The target was the HicB-like antitoxin of toxin-antitoxin system domain-containing protein, from bacteria.

Target sequence: MRVATTHRYVVVLKPTVYEDEVGYTVNVPSLPGCISEGDTVEEALDNAKEAIEAYLLSLKDRGLPIPPSDEVVTSLEVALREE

Starting binder sequence: SRERLEELAERILFRTFKMIFRRVKPLPPEEFERVVRRSLFRRLPHPEVRRDFVNEPIVRRALERLGEVYGEKYPEKFPKVVELILEIIEELKR

Backbone model:
């Protein structure tokens, strides 16, 4: 099987409030210390992709194992019946 | 490649330092160390990969970029923040 060296990691996006603006922080649970921020969701996720790439390149350069890819995660909305 | 890693590391550090400065900007100087320390400890990679991000030439270039944005606008606060960033980064290198 041929693999194009794609790696997949769950990210956790949190809104972060600064005194004069709102931002977003992205954590990558499978990559300890891989944190990014952005002023918008799109920017924060784009920055997270760069941070993940740099993190993996650093591991590879040092001969350290790359953590296995995460499984696909999704969210579901469920409405509760009115009381 | 190593060149790509260094490019990304500099961009990541610059964004991290920018975030730190934005957080300390509204604060009095006596609060700077607490905020800088917490932000760096929580935002740099764990020890096994950290040296690729806190390499002295990369840190220097990121701080130069930060100074282009904030250095003249905040002549009192900017040097204090830079000093703290450098001190804490040296601590993290061990």
């Amino acid at each position: 099987m041929r693999v194009a060296t794609t790696h997949r990691y769950v990210v956790v996006l949190k809104p972060t409030v600064y005194e004069d603006e709102v931002g977003y922080t992205v954590n990558v649970p499978s990559l300890p210390g891989c944190i990014s921020e952005g002023d918008t969701v799109e920017e924060a996720l784009d920055n997270a992709k760069e941070a993940i790439e740099a993190y993996l390149l650093s591991l590879k350069d040092r001969g350290l194992p790359i953590p296995p890819s995460d499984e696909v995660v999704t969210s579901l909305e469920v409405a509760l019946r009115e009381e | 490649s190593r060149e790509r890693l260094e490019e990304l590391a500099e961009r990541i550090l610059f964004r991290t330092f920018k975030m730190i400065f934005r957080r300390v900007k509204p604060l009095p100087p006596e609060e700077f160390e607490r905020v800088v320390r917490r932000s760096l400890f929580r935002r740099l990679p764990h020890p096994e990969v950290r040296r690729d991000f806190v390499n002295e030439p990369i840190v220097r270039r990121a701080l130069e970029r930060l100074g282009e944005v904030y250095g003249e606008k905040y002549p009192e606060k900017f040097p204090k923040v830079v000093e703290l960033i450098l001190e804490i980064i040296e601590e993290l290198k061990r």

All structures and binding effects described here came from computation rather than measurement.

## Position 53

Replacing F with K at position 53, in a binder loop, made the design less likely to bind, by the model. F53 had rested against A54 on a target helix, whereas K53 formed a salt bridge with the target's D61. The binder shifted, and its L5, H46 and V49 lost contact with the target's S58, P32 and Y55, respectively. The new charge pair apparently could not make up for the lost nonpolar fit. The starting design remained the template.

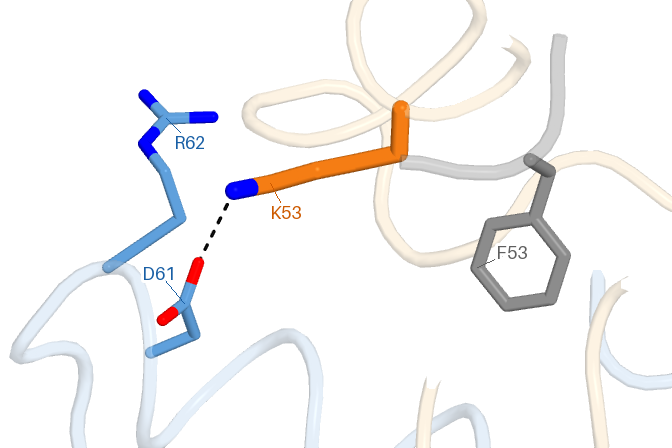
F to K at position 53, with the old binder overlaid on the new pose, the old side chain in gray, the new one in orange and target residues D61 and R62 in blue. In every panel, a dashed line is a polar contact in that particular model; the text counts only contacts that most of the models share.

## Position 45

With P to K at position 45, in the same loop, the modelled interaction got much weaker. P45 had only grazed the target's G33, and the variant could not be placed reliably on the target. Proline restricts the backbone, so it may have served mainly to shape the loop. The replacement was dropped.

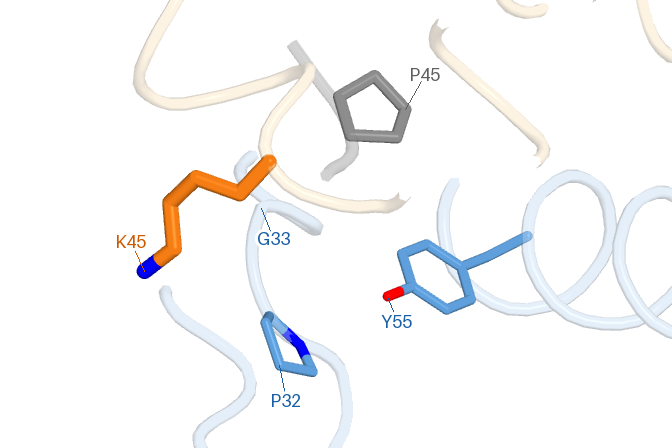
P to K at position 45, with the variant overlaid on the earlier pose near target residues P32, G33 and Y55.

## Position 23

R to Q at position 23, in the binder's first helix, was expected to help. R23 had lain against the target's Y18 and formed a salt bridge with its E37, both on strands. Q23 kept only the Y18 contact, and the binder's E48 lost a backbone hydrogen bond to the target's R62. These losses do not explain the gain, though they suggest that a positive charge was unnecessary here. This variant became the template.

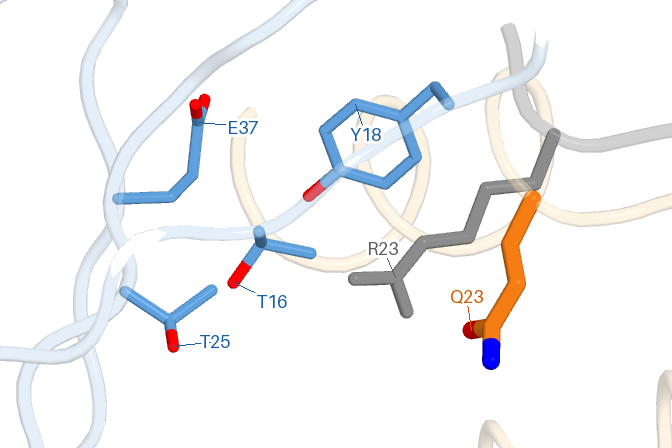
R to Q at position 23, with target residues T16, Y18, T25 and E37.

## Positions 15 and 23

The next variant combined R to N at position 15 with Q to E at position 23, and its modelled interaction was weaker. R15, in the first helix, had lain along the target's N47, hydrogen bonded to it and formed a salt bridge with the target's E50. The shorter N15 only skimmed N47 and E37, while E23 still met the target's Y18.

Elsewhere, the binder's K18 gained a salt bridge to the target's D39, and its M19 reached the target's I35 and S36. Losing the arginine's bonds could have outweighed these gains, but so could adding an acid near an acidic surface. Neither replacement was kept.

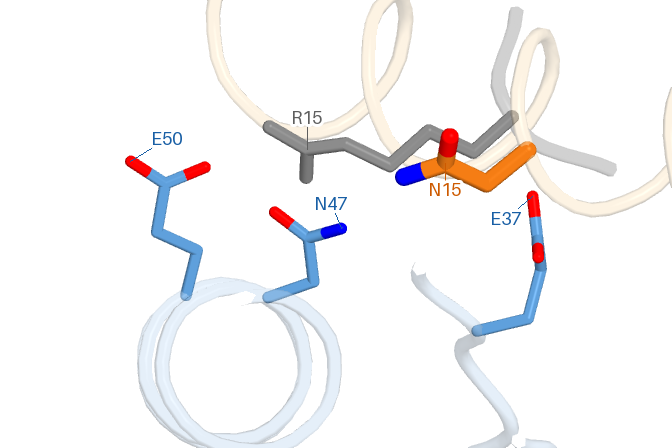
R to N at position 15, with target residues E37, N47 and E50.

## Position 15

R to K at position 15 left the design far less likely to bind, by the model. Yet K15 reproduced the arginine's interactions with the target's N47 and E50. Farther away, the binder's P45 met the target's Y55 and its E48 regained the backbone bond to R62, while its D52 lost close packing with the target's S58.

The contacts offer little explanation for so large a drop. Arginine's broad, flat charged group may suit this site in a way that lysine's amine does not. The template kept R15.

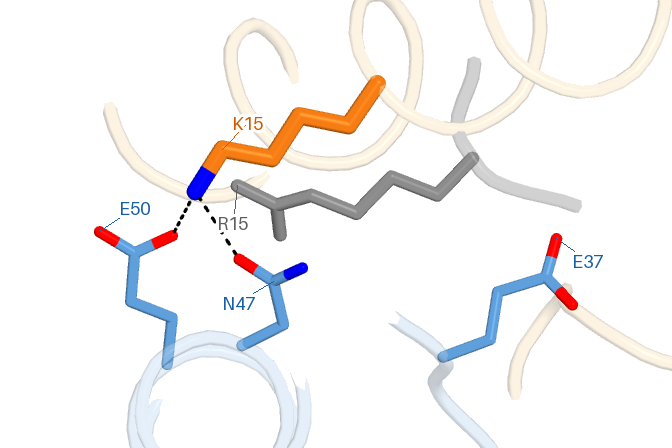
R to K at position 15, with target residues E37, N47 and E50.

## Positions 15 and 48

Together, R to N at position 15 and E to Q at position 48 were expected to hurt badly. N15 again lacked the bonds to the target's N47 and E50, retaining only a faint touch on N47. In the binder's loop, E48 had leaned on the target's L64, and Q48 also reached its L59. Every variant that removed R15 had fared worse, which cast suspicion on N15, although Q48 was not tested alone. Both were discarded.

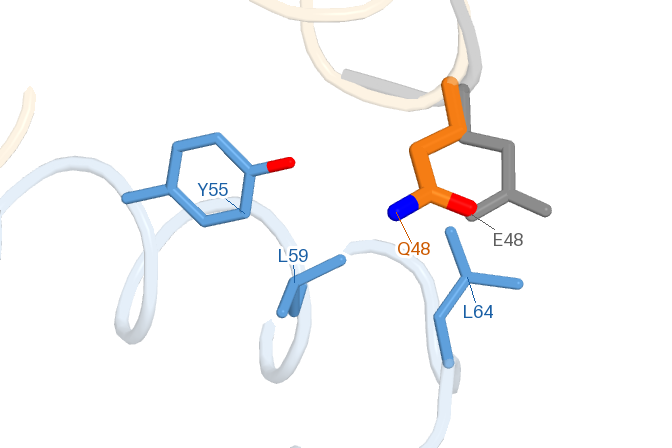
E to Q at position 48, with target residues Y55, L59 and L64.

## Positions 18 and 23

K to Y at position 18 and Q to Y at position 23 weakened the modelled interaction. The binder's K18 had been in marginal contact with the target's D39, and the tyrosine replacing it found no lasting partner. Y23 kept the contact with the target's Y18 and added packing and a hydrogen bond with its E21. The backbone bond from binder E48 to target R62 also returned.

Removing a positive charge near the target's acids may have cost more than these additions supplied, but the two effects could not be separated. The template was unchanged.

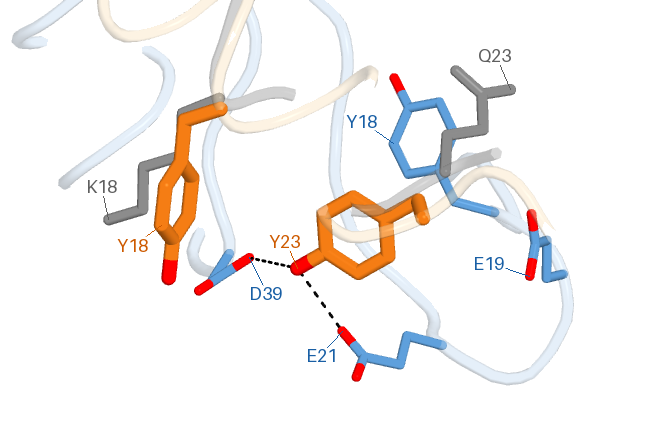
K to Y at position 18 and Q to Y at position 23, with the old binder overlaid on the new pose and target residues Y18, E19, E21 and D39.

## Positions 51 and 53

A variant carrying R to Q at position 51 and F to W at position 53 was much less likely to bind, by the model. Both R51 and Q51 merely brushed the target's R62. W53 kept the phenylalanine's contact with the target's A54, extended to Y55 and hydrogen bonded to S58.

As with K53, however, the binder's L5 came away from S58. Its D52 also no longer sat near the like-charged D61 of the target. The larger ring may have disturbed the fit along the target helix, though Q51 could have contributed. Neither was carried forward.

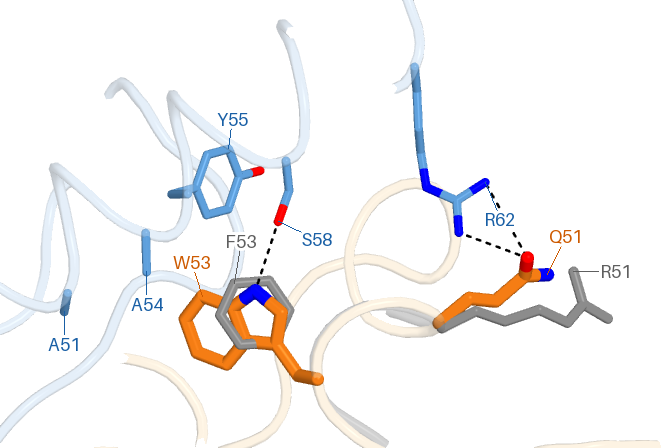
R to Q at position 51 and F to W at position 53, with target residues A51, A54, Y55, S58 and R62.

## Positions 19 and 22

The modelled interaction got weaker with M to Y at position 19 and R to I at position 22, both in the first helix. M19 had lain against the target's E37, and Y19 did so while also reaching its Y18. R22 had contacted that same tyrosine and formed salt bridges with the target's E21 and D39, whereas I22 scarcely reached E21. The binder's K25 newly met the target's E19.

A nonpolar side chain cannot pair with these acids, so I22 was the more plausible cause, though it was not isolated. The template retained M19 and R22.

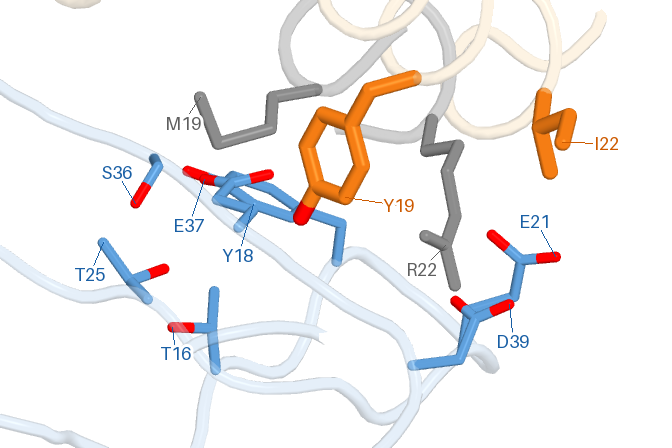
M to Y at position 19 and R to I at position 22, with target residues T16, Y18, E21, T25, S36, E37 and D39.

## Positions 12 and 52

I to L at position 12, paired with D to S at position 52, was expected to hurt substantially. L12, like I12, sat against the target's A51. D52 had packed and hydrogen bonded with the target's S58 and formed a salt bridge with its R62, despite lying near its D61. S52 kept the S58 interactions but offered R62 only a hydrogen bond.

The binder's H46 also left the target's P32, while its E48 recovered the backbone bond to R62. Either the lost charge pair or leucine's different branching could have been responsible. The variant was set aside.

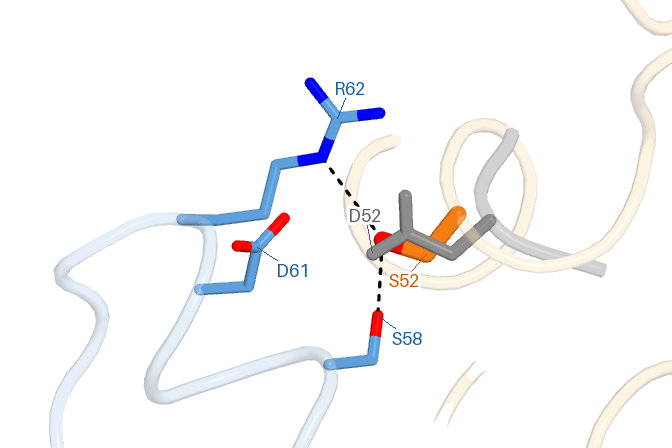
D to S at position 52, with target residues S58, D61 and R62.

## Positions 12 and 25

With I to V at position 12 and K to R at position 25, the design was more likely to bind, by the model. V12 preserved the contact with the target's A51 using a smaller side chain. K25, in the loop after the first helix, had no persistent partner, and R25 only brushed the target's E19.

Along the helix, the binder's K18 gained packing and a salt bridge with the target's E37, and its M19 reached the target's I35. The helix may have settled more snugly against the target's strand. Both replacements entered the template.

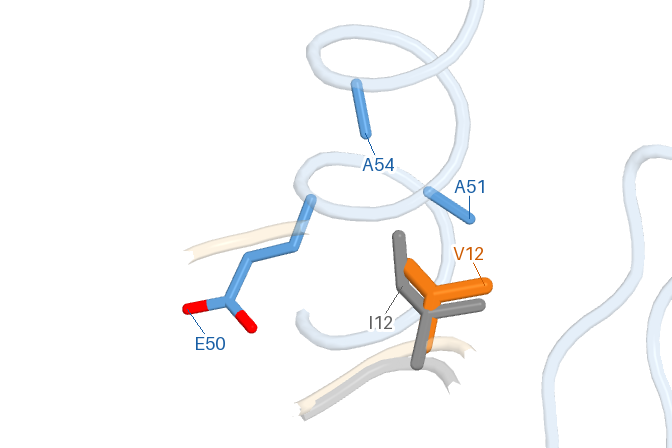
I to V at position 12, with target residues E50, A51 and A54.

## Position 44

L to R at position 44 greatly weakened the modelled interaction. L44, in the loop after the second helix, had made only a glancing contact with the target's G33, and R44 did little more with P32 and G33.

The larger changes were nearby. The binder's H46 traded its backbone-to-backbone hydrogen bond with the target's P32 for a backbone bond to Y55. Binder R43 moved from the target's I35 to P32, binder M19 lost S36, and binder R2 approached the target's like-charged R62. Leucine may have been holding the loop in position, and the template kept it.

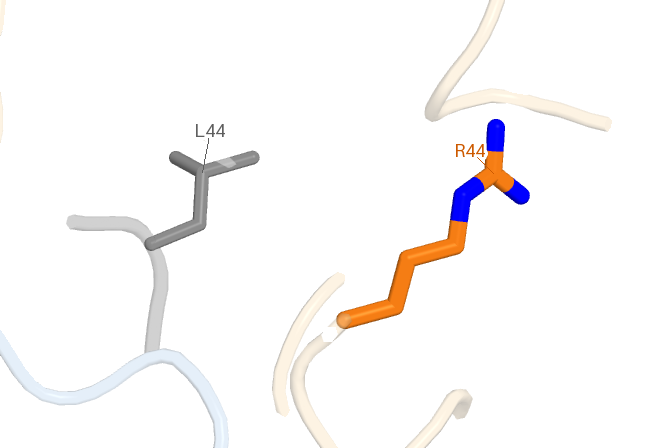
L to R at position 44, with the old binder overlaid on the new pose and no target residue close enough to draw.

## Position 93

K to R at position 93 made essentially no difference to predicted binding. Neither side chain, at the end of the binder's fourth helix, had a stable contact with the target, and the charge was conserved. The template stayed as it was.

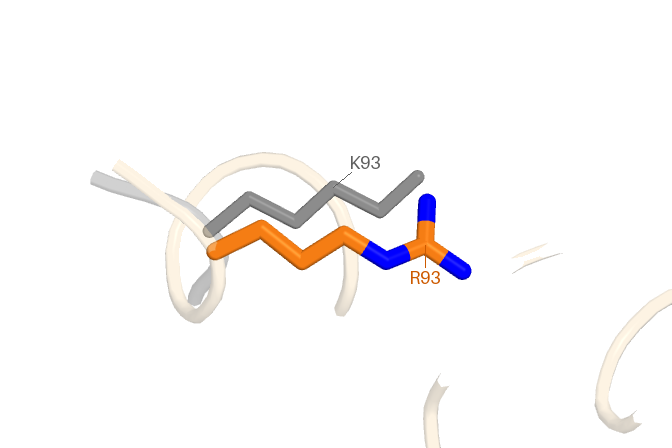
K to R at position 93, with no target residue close enough to draw.

## Positions 46 and 93

Combining H to F at position 46 with K to R at position 93 was expected to hurt. H46 had rested on the target's P32, with a hydrogen bond between their backbones. F46 gave up both interactions and lay against the target's L59, which the binder's E48 no longer reached. R93 remained away from the interface.

New contacts from binder R15, R25 and P45 to the target's E37, E21 and Y55, respectively, did not compensate. Since R93 alone had been neutral, F46 probably caused the decline, perhaps by drawing the loop away from P32. Neither replacement was adopted.

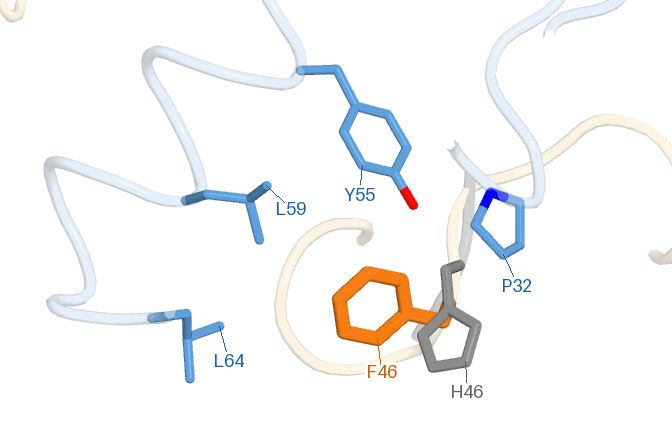
H to F at position 46, with target residues P32, Y55, L59 and L64.

## Positions 44 and 46

L to R at position 44 together with H to F at position 46 made binding far less likely, by the model. R44, like L44, hardly reached the target's G33. F46 lost the histidine's hold on the target's P32 and only grazed Y55. The binder's E48 and V49 lost the target's L59 and S58, respectively, although its R25 gained salt bridges to the target's E19 and E21.

Every variant with R44 or F46 had lost the backbone bond to P32, suggesting that this loop's placement mattered more than extra charge pairs at the edge. The template was retained.

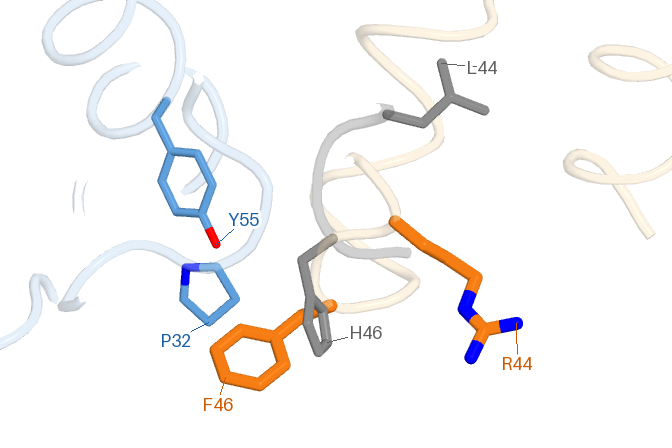
L to R at position 44 and H to F at position 46, with target residues P32 and Y55.

## Position 25

Reverting R to K at position 25 left the modelled interaction about the same. Either side chain only skimmed the target's E19. Because this variant kept V12 without R25, it pointed to the valine as the source of their earlier joint gain. The template kept R25.

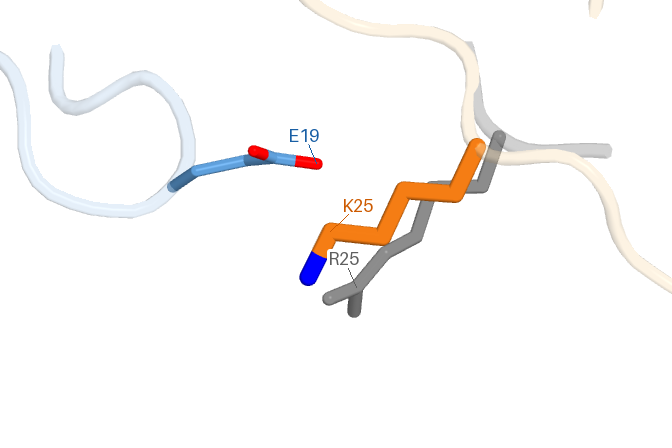
R to K at position 25, with target residue E19.

## The resulting design

The best design carried I to V at position 12, R to Q at position 23 and K to R at position 25. By the model, it was far more likely to bind than the starting design, and its interface was predicted with confidence.

Final binder sequence: SRERLEELAERVLFRTFKMIFRQVRPLPPEEFERVVRRSLFRRLPHPEVRRDFVNEPIVRRALERLGEVYGEKYPEKFPKVVELILEIIEELKR

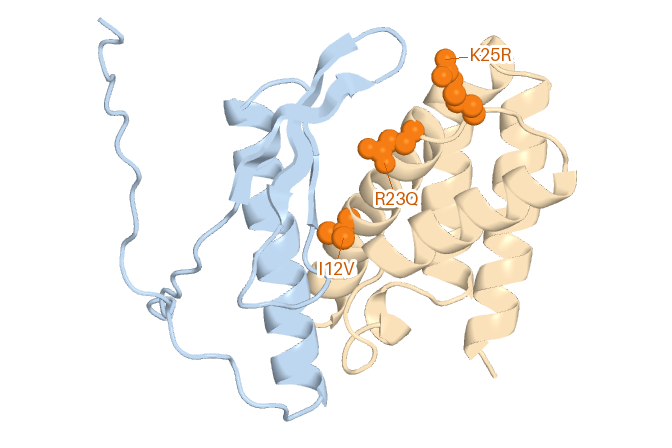
The final complex, with the target in pale blue, the binder in pale orange and the side chains that differ from the start as orange spheres.

## What the predictions favored

The predictions favored nonpolar side chains along the target helix spanning A51 to S58, supplied by the binder's L5, L8, V12, V49 and F53. Valine did best at position 12, and no variant replacing F53 did as well as its template.

Around this patch, the binder's positive side chains met the target's acids: R2 with D61, R4 with E53, R11 and R15 with E50, K18 with E37, and R22 with E21, E37 and D39. Position 15 appeared to need arginine specifically. Against the target's strands, binder M19 and R43 provided packing, and neutral glutamine was preferred to arginine at position 23.

In the binder's loop, the favored arrangement kept L44 and P45, placed H46 against the target's P32, and paired the acidic D52 with the target's S58 and R62. Positions 25 and 93 accepted either lysine or arginine. The predictions argued against positive charges at positions 44, 45 and 53, against phenylalanine at position 46, and against giving up established interactions simply to add contacts elsewhere.